Student: What is the target, and where does the antibody sit on it?

Tutor: It is an HTH APSES-type domain-containing protein from Rhizopus. The antibody Fv is modelled across several strands and their neighbouring helices and loops, a site mixing acidic side chains with small hydrophobic patches. All structures and binding changes here are computed, not measured.

Student: The target sequence is: MDLNHSRPSLNVVDWEHENTACYQIEARDICVSRRQDNDMVNCTKLLNLAGLSRTRREAILNDEGHRVVARVGSMALKGVWLPLDRAKYLAETYGLTDLLYPLLVNDPSNFLSSQSN

The starting antibody is: VH: QVQLVQSGAEVKKPGASVKVSCRASGYTSTKSLSSWVRQAPGQGLEWMGWINVGSGRADYSQKLQGRVTMTTDTSTNTVYMELRTLQSDDTAVYYCARRIKDEDDKDPRHIKDVWGQGTTVTVSS VL: DVVMTQSPLSLPVTLGQPASISCRSSQSLLYSEGDLRLNWFQQGPGQSPRRLIYKASNRLSGVPDRFSGSGSGTDFTLKISRVEAEDVGVYYCMQSLQFSRTFGGGTKVEIK

This is the structural model for those sequences.
Amino acid sequence: MDLNHSRPSLNVVDWEHENTACYQIEARDICVSRRQDNDMVNCTKLLNLAGLSRTRREAILNDEGHRVVARVGSMALKGVWLPLDRAKYLAETYGLTDLLYPLLVNDPSNFLSSQSN
Amino acid sequence: QVQLVQSGAEVKKPGASVKVSCRASGYTSTKSLSSWVRQAPGQGLEWMGWINVGSGRADYSQKLQGRVTMTTDTSTNTVYMELRTLQSDDTAVYYCARRIKDEDDKDPRHIKDVWGQGTTVTVSS
Amino acid sequence: DVVMTQSPLSLPVTLGQPASISCRSSQSLLYSEGDLRLNWFQQGPGQSPRRLIYKASNRLSGVPDRFSGSGSGTDFTLKISRVEAEDVGVYYCMQSLQFSRTFGGGTKVEIK
């Protein structure tokens, strides 16, 4: 796949105590992550990227039925995690689809940076 | 106790492929990250990649991208690593490792690794 | 790639004495506050590797407390407070910040 050089970089990080790796994209100095094992996305970070107030983010996230809260570990990975389809909906709702595109596609690994040459 | 048992030693010719298996016994969870590391004779460790056992998603080192494939069989709790287009500098001991939850440890921040015994792959003509 | 440089290459020690191994990365390994993506591994003679330390200073389950890790940014240290015979082997640092993980060249600890 030909990567768009204007897009934010995709990385993979280890989440040790959850026994999984996460795809991660940094946009506007905020890291948004997706678990490789179940496709859940850190939507606390997604909504922060959208620029929503803490009160508004909490209201949105508290309405989600299939949410999981991570309270332990790295600050970059803490927050409320939602299923991928809900994360896509929120990204579309708040105009983040293009910015988060490499994270939200079916197989994000096609966007990992080359290290050689 | 959890053990990782790898398939036996292999002798291969250049251009062939090798597929090494790594079966976990005594561990029933599929929620784990399984890593592969190799070590050429007299050399240090080289990271090859990892696979999420439950989802089957894998990420490979850039050096090996295109030549390596990792897969899982969750029904047998086994991870496979296949390396294609072998050359003599692929001669190494290949190790699998898996991070597991210690069932007797209630602290969610504690982590534990289990390592396979290693599989020697010799590539010679 | 993030280059990991270890020193010394070889470290002869007397039983019961401390040992100290250095590791330097070509770039900062800070992922977030309190989360330095530096790992330490041990490999005894003829044995599989095992991980001792993650996040620069956190021991894995079952690792003796005579092993401790410290460091910041690009400079990291593994210490063994009192070397025991079972501690002989090669020690490797590994960065896990960048996706393609890289090991240091190793430090061989041996009893003199």

How are residues named?

Tutor: Numbering is sequential along each chain. H: and L: mark the heavy and light chains, and target residues have no prefix. Each mutant is compared with the reference, the best design so far.

Student: What does H:D59I/L:Y31D do?

Tutor: Computed binding holds about level, so the reference stays. In CDR-H2, H:Ile59 trades a hydrogen bond to Gln36 for hydrophobic contact with Leu112. In CDR-L1, aspartate abandons the tyrosine's patch around Val13, Gln24 and Ser74. A new salt bridge from L:Arg101 to Asp14 may help compensate.

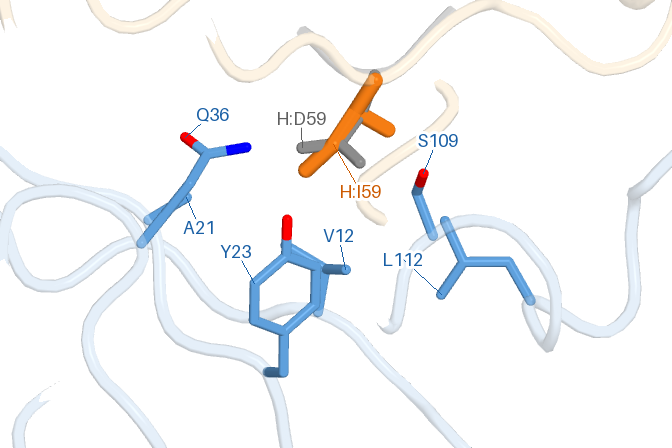
H:D59I near Val12, Gln36 and Leu112, with the old side chain gray, the new one orange and target residues blue. Only one of the repeated predictions is pictured each time, with dashes for its possible hydrogen bonds; only those that persist from model to model count as bonds in the text.

Student: And H:R99D/L:Y54K?

Tutor: Computed binding goes down sharply. H:Arg99 in CDR-H3 normally pairs with Asp14, while framework L:Tyr54 rests against Glu16. The mutant cannot be placed reliably, but an aspartate facing these acids would probably be repelled.

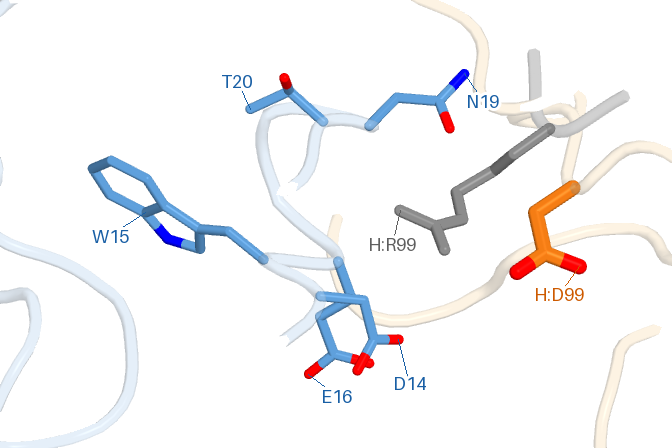
H:R99D with Asp14, Glu16 and Asn19.

Student: What about H:S32G/H:L33I in CDR-H1?

Tutor: Computed binding goes up, making this the reference. H:Ile33 leans on Thr20 where leucine meets Ala21, and H:Gly32 only grazes Asn19, as serine does. L:Asp35 loses its hydrogen bond to Ser74. These contacts do not explain the gain.

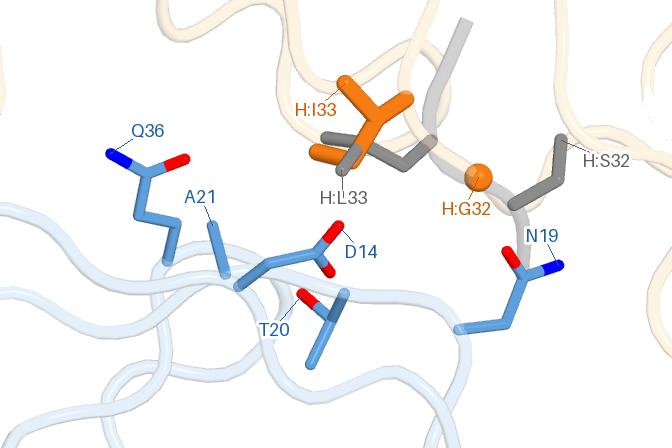
H:S32G/H:L33I with Asn19, Thr20 and Ala21.

Student: How does H:I33F/H:R57K/L:Y31L/L:F99L fare?

Tutor: It sends computed binding far down. H:Lys57 pairs with Asp107, giving up arginine's salt bridge to Asp39 and hydrogen bonds to the Gln36 and Asn106 backbones. L:Leu31 retains only Ala76, L:Leu99 scarcely reaches Asn11 and Val12, and H:Phe33 shifts to Ala21. Keeping a positive charge or a hydrophobic side chain evidently need not keep the contacts.

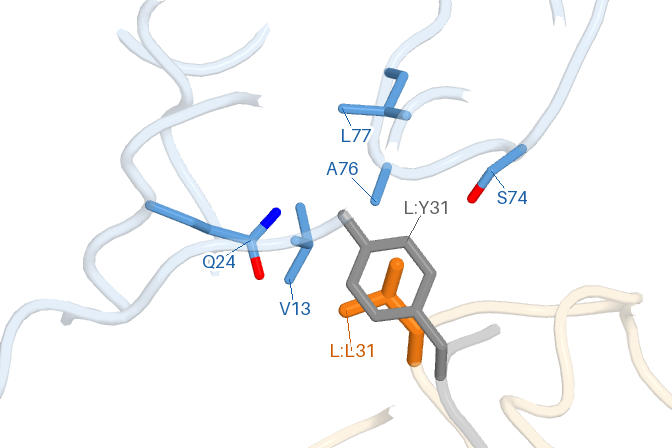
L:Y31L with Val13, Gln24 and Ala76.

Student: What happens with H:R99Y/L:Y31H/L:K55Y/L:S100K?

Tutor: Computed binding goes down. H:Tyr99 bonds to Asn19 through its backbone but cannot form the Asp14 salt bridge, and L:His31 makes no lasting contact. L:Tyr55 gains a hydrogen bond to Glu16, apparently too little compensation, while L:Lys100 merely brushes Gln115.

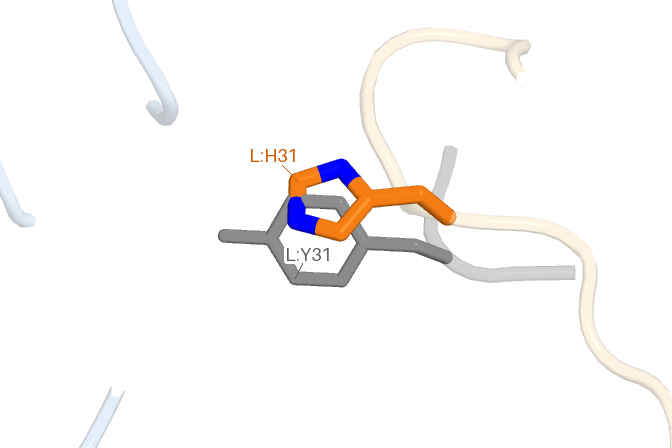
L:Y31H, with the old binder overlaid on the new pose and no target residue near enough to draw.

Student: And L:Y54F/L:K55Q?

Tutor: Computed binding is essentially unchanged, and neither substitution is kept. Phenylalanine still lies against Glu16, suggesting that the hydroxyl is dispensable, and the CDR-L2 lysine has little contact to lose.

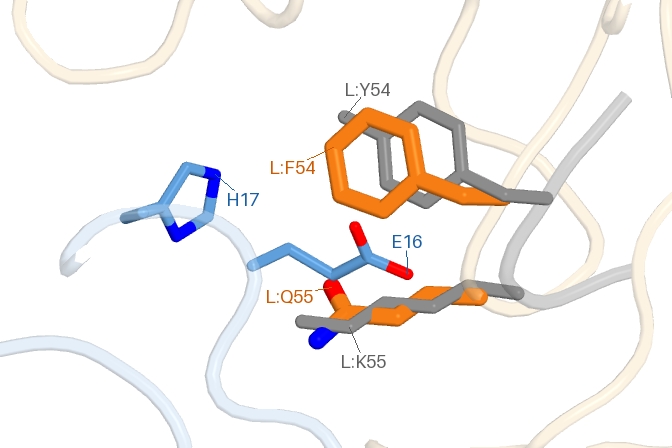
L:Y54F/L:K55Q with Glu16 and His17.

Student: What comes of H:K106Y/H:P108L/L:S32M/L:F99I?

Tutor: Computed binding goes up, and this mutant becomes the reference. Both old CDR-H3 residues hardly reach His17. Now H:Tyr106 meets His17 and Val72 and hydrogen-bonds to Glu18, while H:Leu108 covers Glu16 and His17. L:Met32 exchanges a Ser74 hydrogen bond for packing against Ser74 and Ala76. In CDR-L3, L:Ile99 keeps Val12 and Leu112 but loses the backbone bond to Asn11. Broader CDR-H3 contact plausibly helps, though no substitution is isolated.

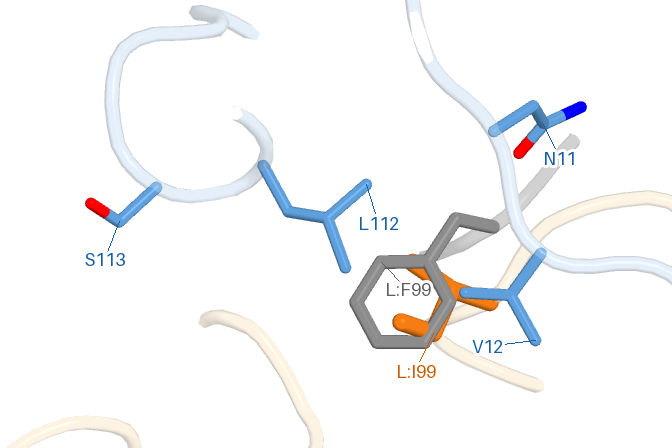
L:F99I with Asn11, Val12 and Leu112.

Student: How about H:I33L/H:K101R/L:M32S/L:I99F?

Tutor: Here computed binding goes down. H:Arg101 adds a hydrogen bond to the Glu16 backbone, H:Leu33 adds Ala21, and the light-chain reversions restore bonds to Ser74 and Asn11. However, methionine's packing disappears and H:Arg99 loosens its contact with Asn19. Those losses may outweigh the gains, but the cause is unclear.

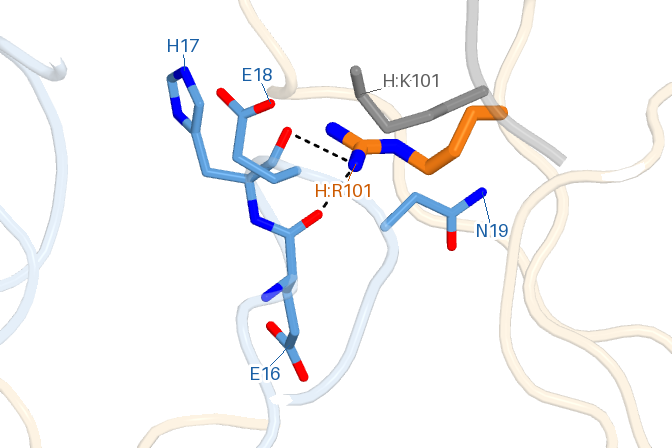
H:K101R with Glu16, His17 and Asn19.

Student: What does H:W50Q/H:N52K/H:L108F/L:R37Y do?

Tutor: Computed binding goes down steeply. In CDR-H2, glutamine gives up most of tryptophan's contact with Asp14 and Ala21, and H:Lys52 keeps the Gln36 hydrogen bond but loses Thr20. H:Phe108 disengages, and L:Tyr37 touches Val13 instead of bonding to the Asp14 backbone. Any of these losses could contribute.

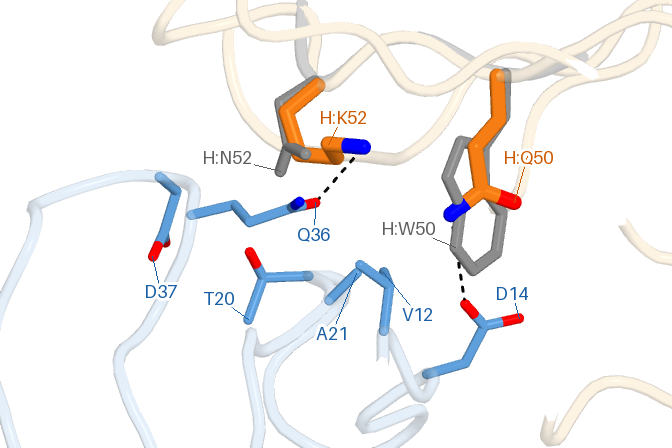
H:W50Q/H:N52K with Asp14, Thr20, Ala21 and Gln36.

Student: And H:R57Q/H:L108N/H:I111N/L:R37H?

Tutor: This also takes computed binding far down. Neutral H:Gln57 hydrogen-bonds to Tyr23 and Asp107 but forfeits the Asp39 salt bridge, and L:His37 loses the Asp14 backbone. H:Asn108 retains leucine's partners, whereas H:Asn111 nearly leaves Glu16. Removing arginines that face such an acidic surface is probably costly.

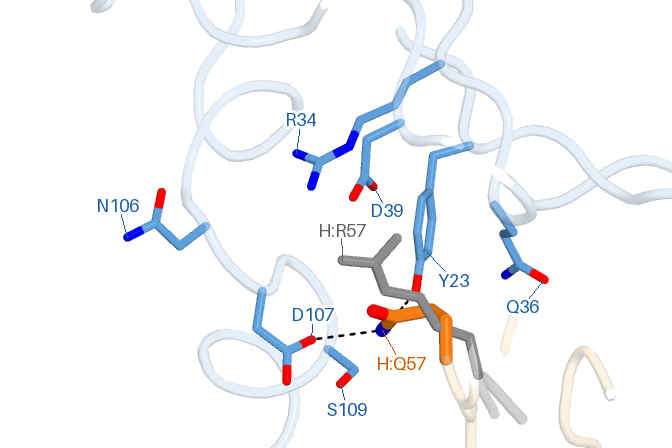
H:R57Q with Tyr23, Gln36, Asp39 and Asp107.

Student: What about H:R57H/H:D59S/L:Y31Q/L:R101Y?

Tutor: Computed binding goes down. H:His57 reaches Asp39 with a hydrogen bond in place of a salt bridge. H:Ser59 and L:Gln31 keep their bonds to Gln36 and Gln24 but shed contact with Val12 and Val13, respectively. L:Tyr101 gains a bond to the Val12 backbone, which seemingly cannot offset the lost charge pairing and packing.

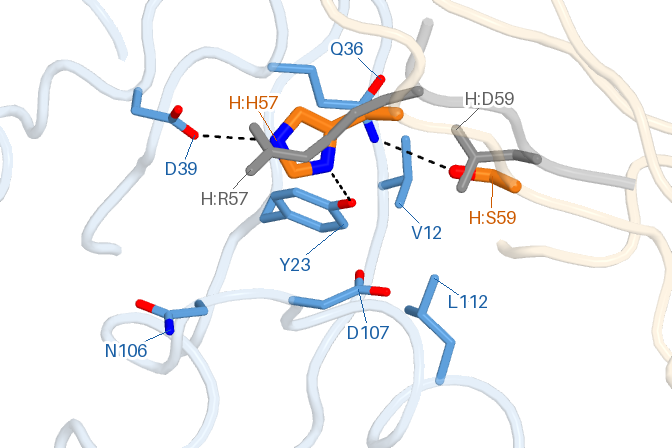
H:R57H/H:D59S with Val12, Tyr23, Gln36 and Asp39.

Student: How does H:I33L/H:G54P/L:M32D/L:S96T fare?

Tutor: Computed binding goes up, giving a new reference. Where methionine only packs, L:Asp32 hydrogen-bonds to Ser74 and the backbones of Met75 and Ala76. A carboxylate suits a loop offering hydroxyl and amide donors. H:Pro54 gains contact with Asp37, H:Leu33 spans Thr20 and Ala21, and L:Thr96 stays clear of the target. The gain may be shared among them.

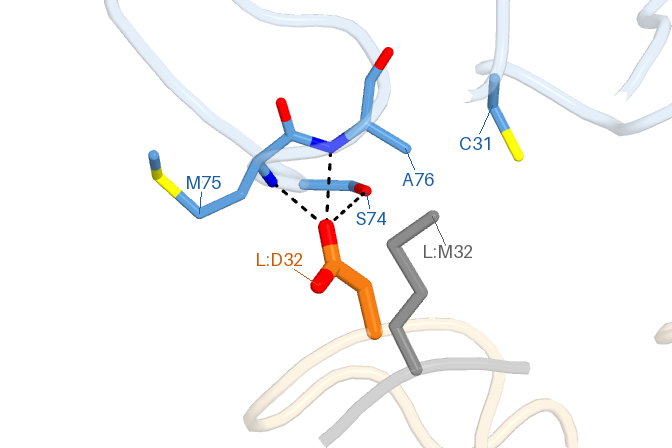
L:M32D with Ser74, Met75 and Ala76.

Student: What happens with H:L33V/H:D59L/H:R99H/L:Y31L?

Tutor: Computed binding goes down a long way, with no dependable structure to inspect. In the reference, H:Arg99 bridges Asp14 and Glu16, which a shorter, mostly neutral histidine is unlikely to match. The leucine side chains cannot hydrogen-bond to Gln36 or Gln24, and valine has less reach toward Thr20 and Ala21.

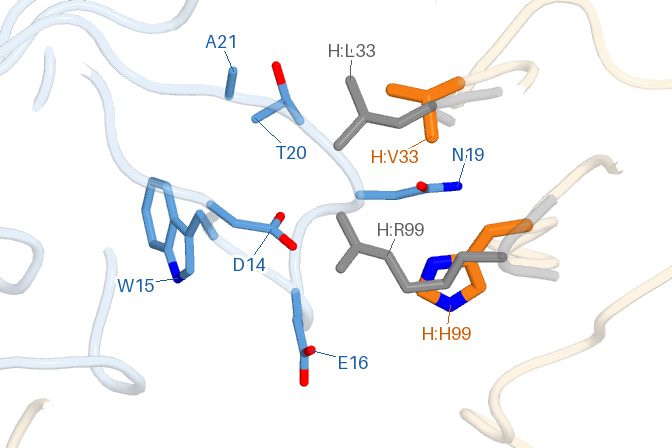
H:L33V/H:R99H with Asp14, Glu16, Thr20 and Ala21.

Student: And H:G32Y/H:S55A/H:Y106F/L:I99R?

Tutor: That brings computed binding down. H:Ala55 loses the hydrogen bond to the Gln36 backbone and H:Phe106 leaves His17, so the missing hydroxyls may matter. H:Tyr32 still only skims Asn19, and L:Arg99 retains Val12 and Leu112, though it brings charge to a hydrophobic patch.

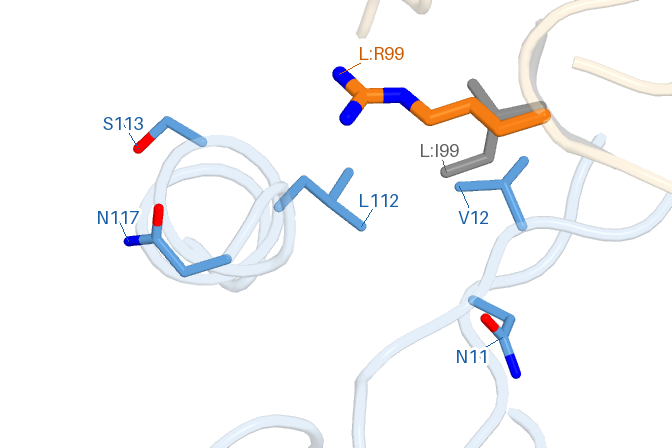
L:I99R with Val12 and Leu112.

Student: What does H:L108F/H:I111V/L:Y31F/L:K55G do?

Tutor: Computed binding goes down. H:Phe108 again loses Glu16 and His17, suggesting that leucine's shape fits better. L:Phe31 preserves the ring's packing but lacks the Gln24 hydrogen bond, and H:Lys101 loses its bond to the His17 backbone. H:Val111 still meets Glu16, while L:Gly55 removes only a marginal contact.

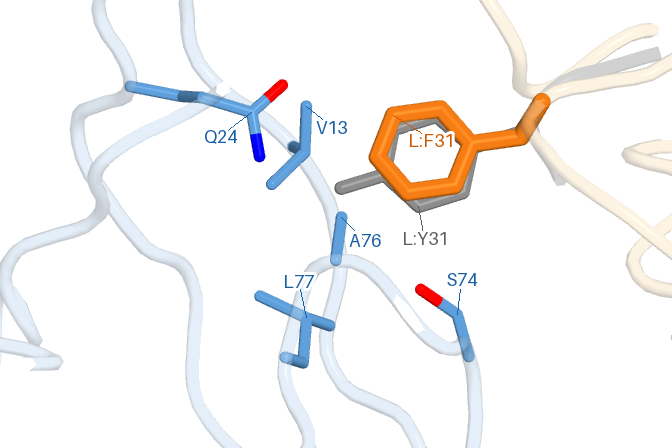
L:Y31F with Val13, Gln24, Ser74 and Ala76.

Student: Which design comes out best overall?

Tutor: The one carrying H:S32G/H:G54P/H:K106Y/H:P108L/L:S32D/L:S96T/L:F99I, with H:Leu33 restored. Its computed binding is far above the start's, and its interface is predicted with confidence.

Its sequence is: VH: QVQLVQSGAEVKKPGASVKVSCRASGYTSTKGLSSWVRQAPGQGLEWMGWINVPSGRADYSQKLQGRVTMTTDTSTNTVYMELRTLQSDDTAVYYCARRIKDEDDYDLRHIKDVWGQGTTVTVSS VL: DVVMTQSPLSLPVTLGQPASISCRSSQSLLYDEGDLRLNWFQQGPGQSPRRLIYKASNRLSGVPDRFSGSGSGTDFTLKISRVEAEDVGVYYCMQTLQISRTFGGGTKVEIK

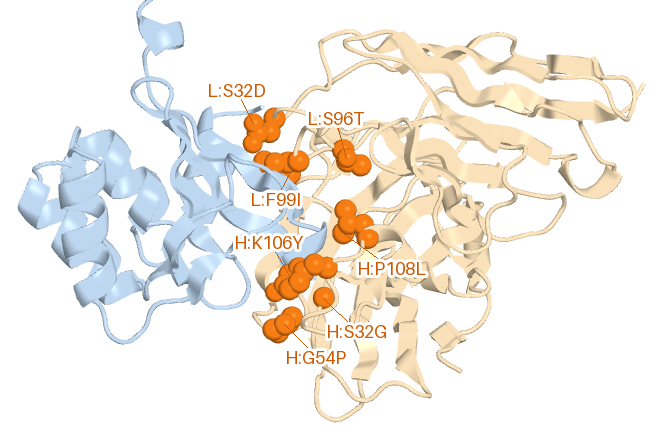
The final complex, with the target pale blue, the binder pale orange and side chains that differ from the start as orange spheres.

Student: So what does this target want from a binder?

Tutor: The predictions favor arginines facing its acidic residues: H:Arg99 at Asp14 and Glu16, H:Arg57 at Asp39, and L:Arg37 at the Asp14 backbone. Around them, they favor well-fitted packing, with H:Trp50 over Asp14 and Ala21, H:Tyr106 and H:Leu108 at His17, and a hydrophobic residue such as L:Ile99 at Val12 and Leu112. Short polar side chains complete the interface, with H:Asn52 and H:Ser55 at Gln36 and L:Asp32 at the Ser74 loop. L:Tyr31 supplies both packing and a hydrogen bond, although one mutant holds level without it.

The predictions argue against replacing those arginines, even with lysine at H:57, putting phenylalanine at H:108, or stripping hydroxyls that bond to the target. Because the substitutions come in groups, each preference remains an inference.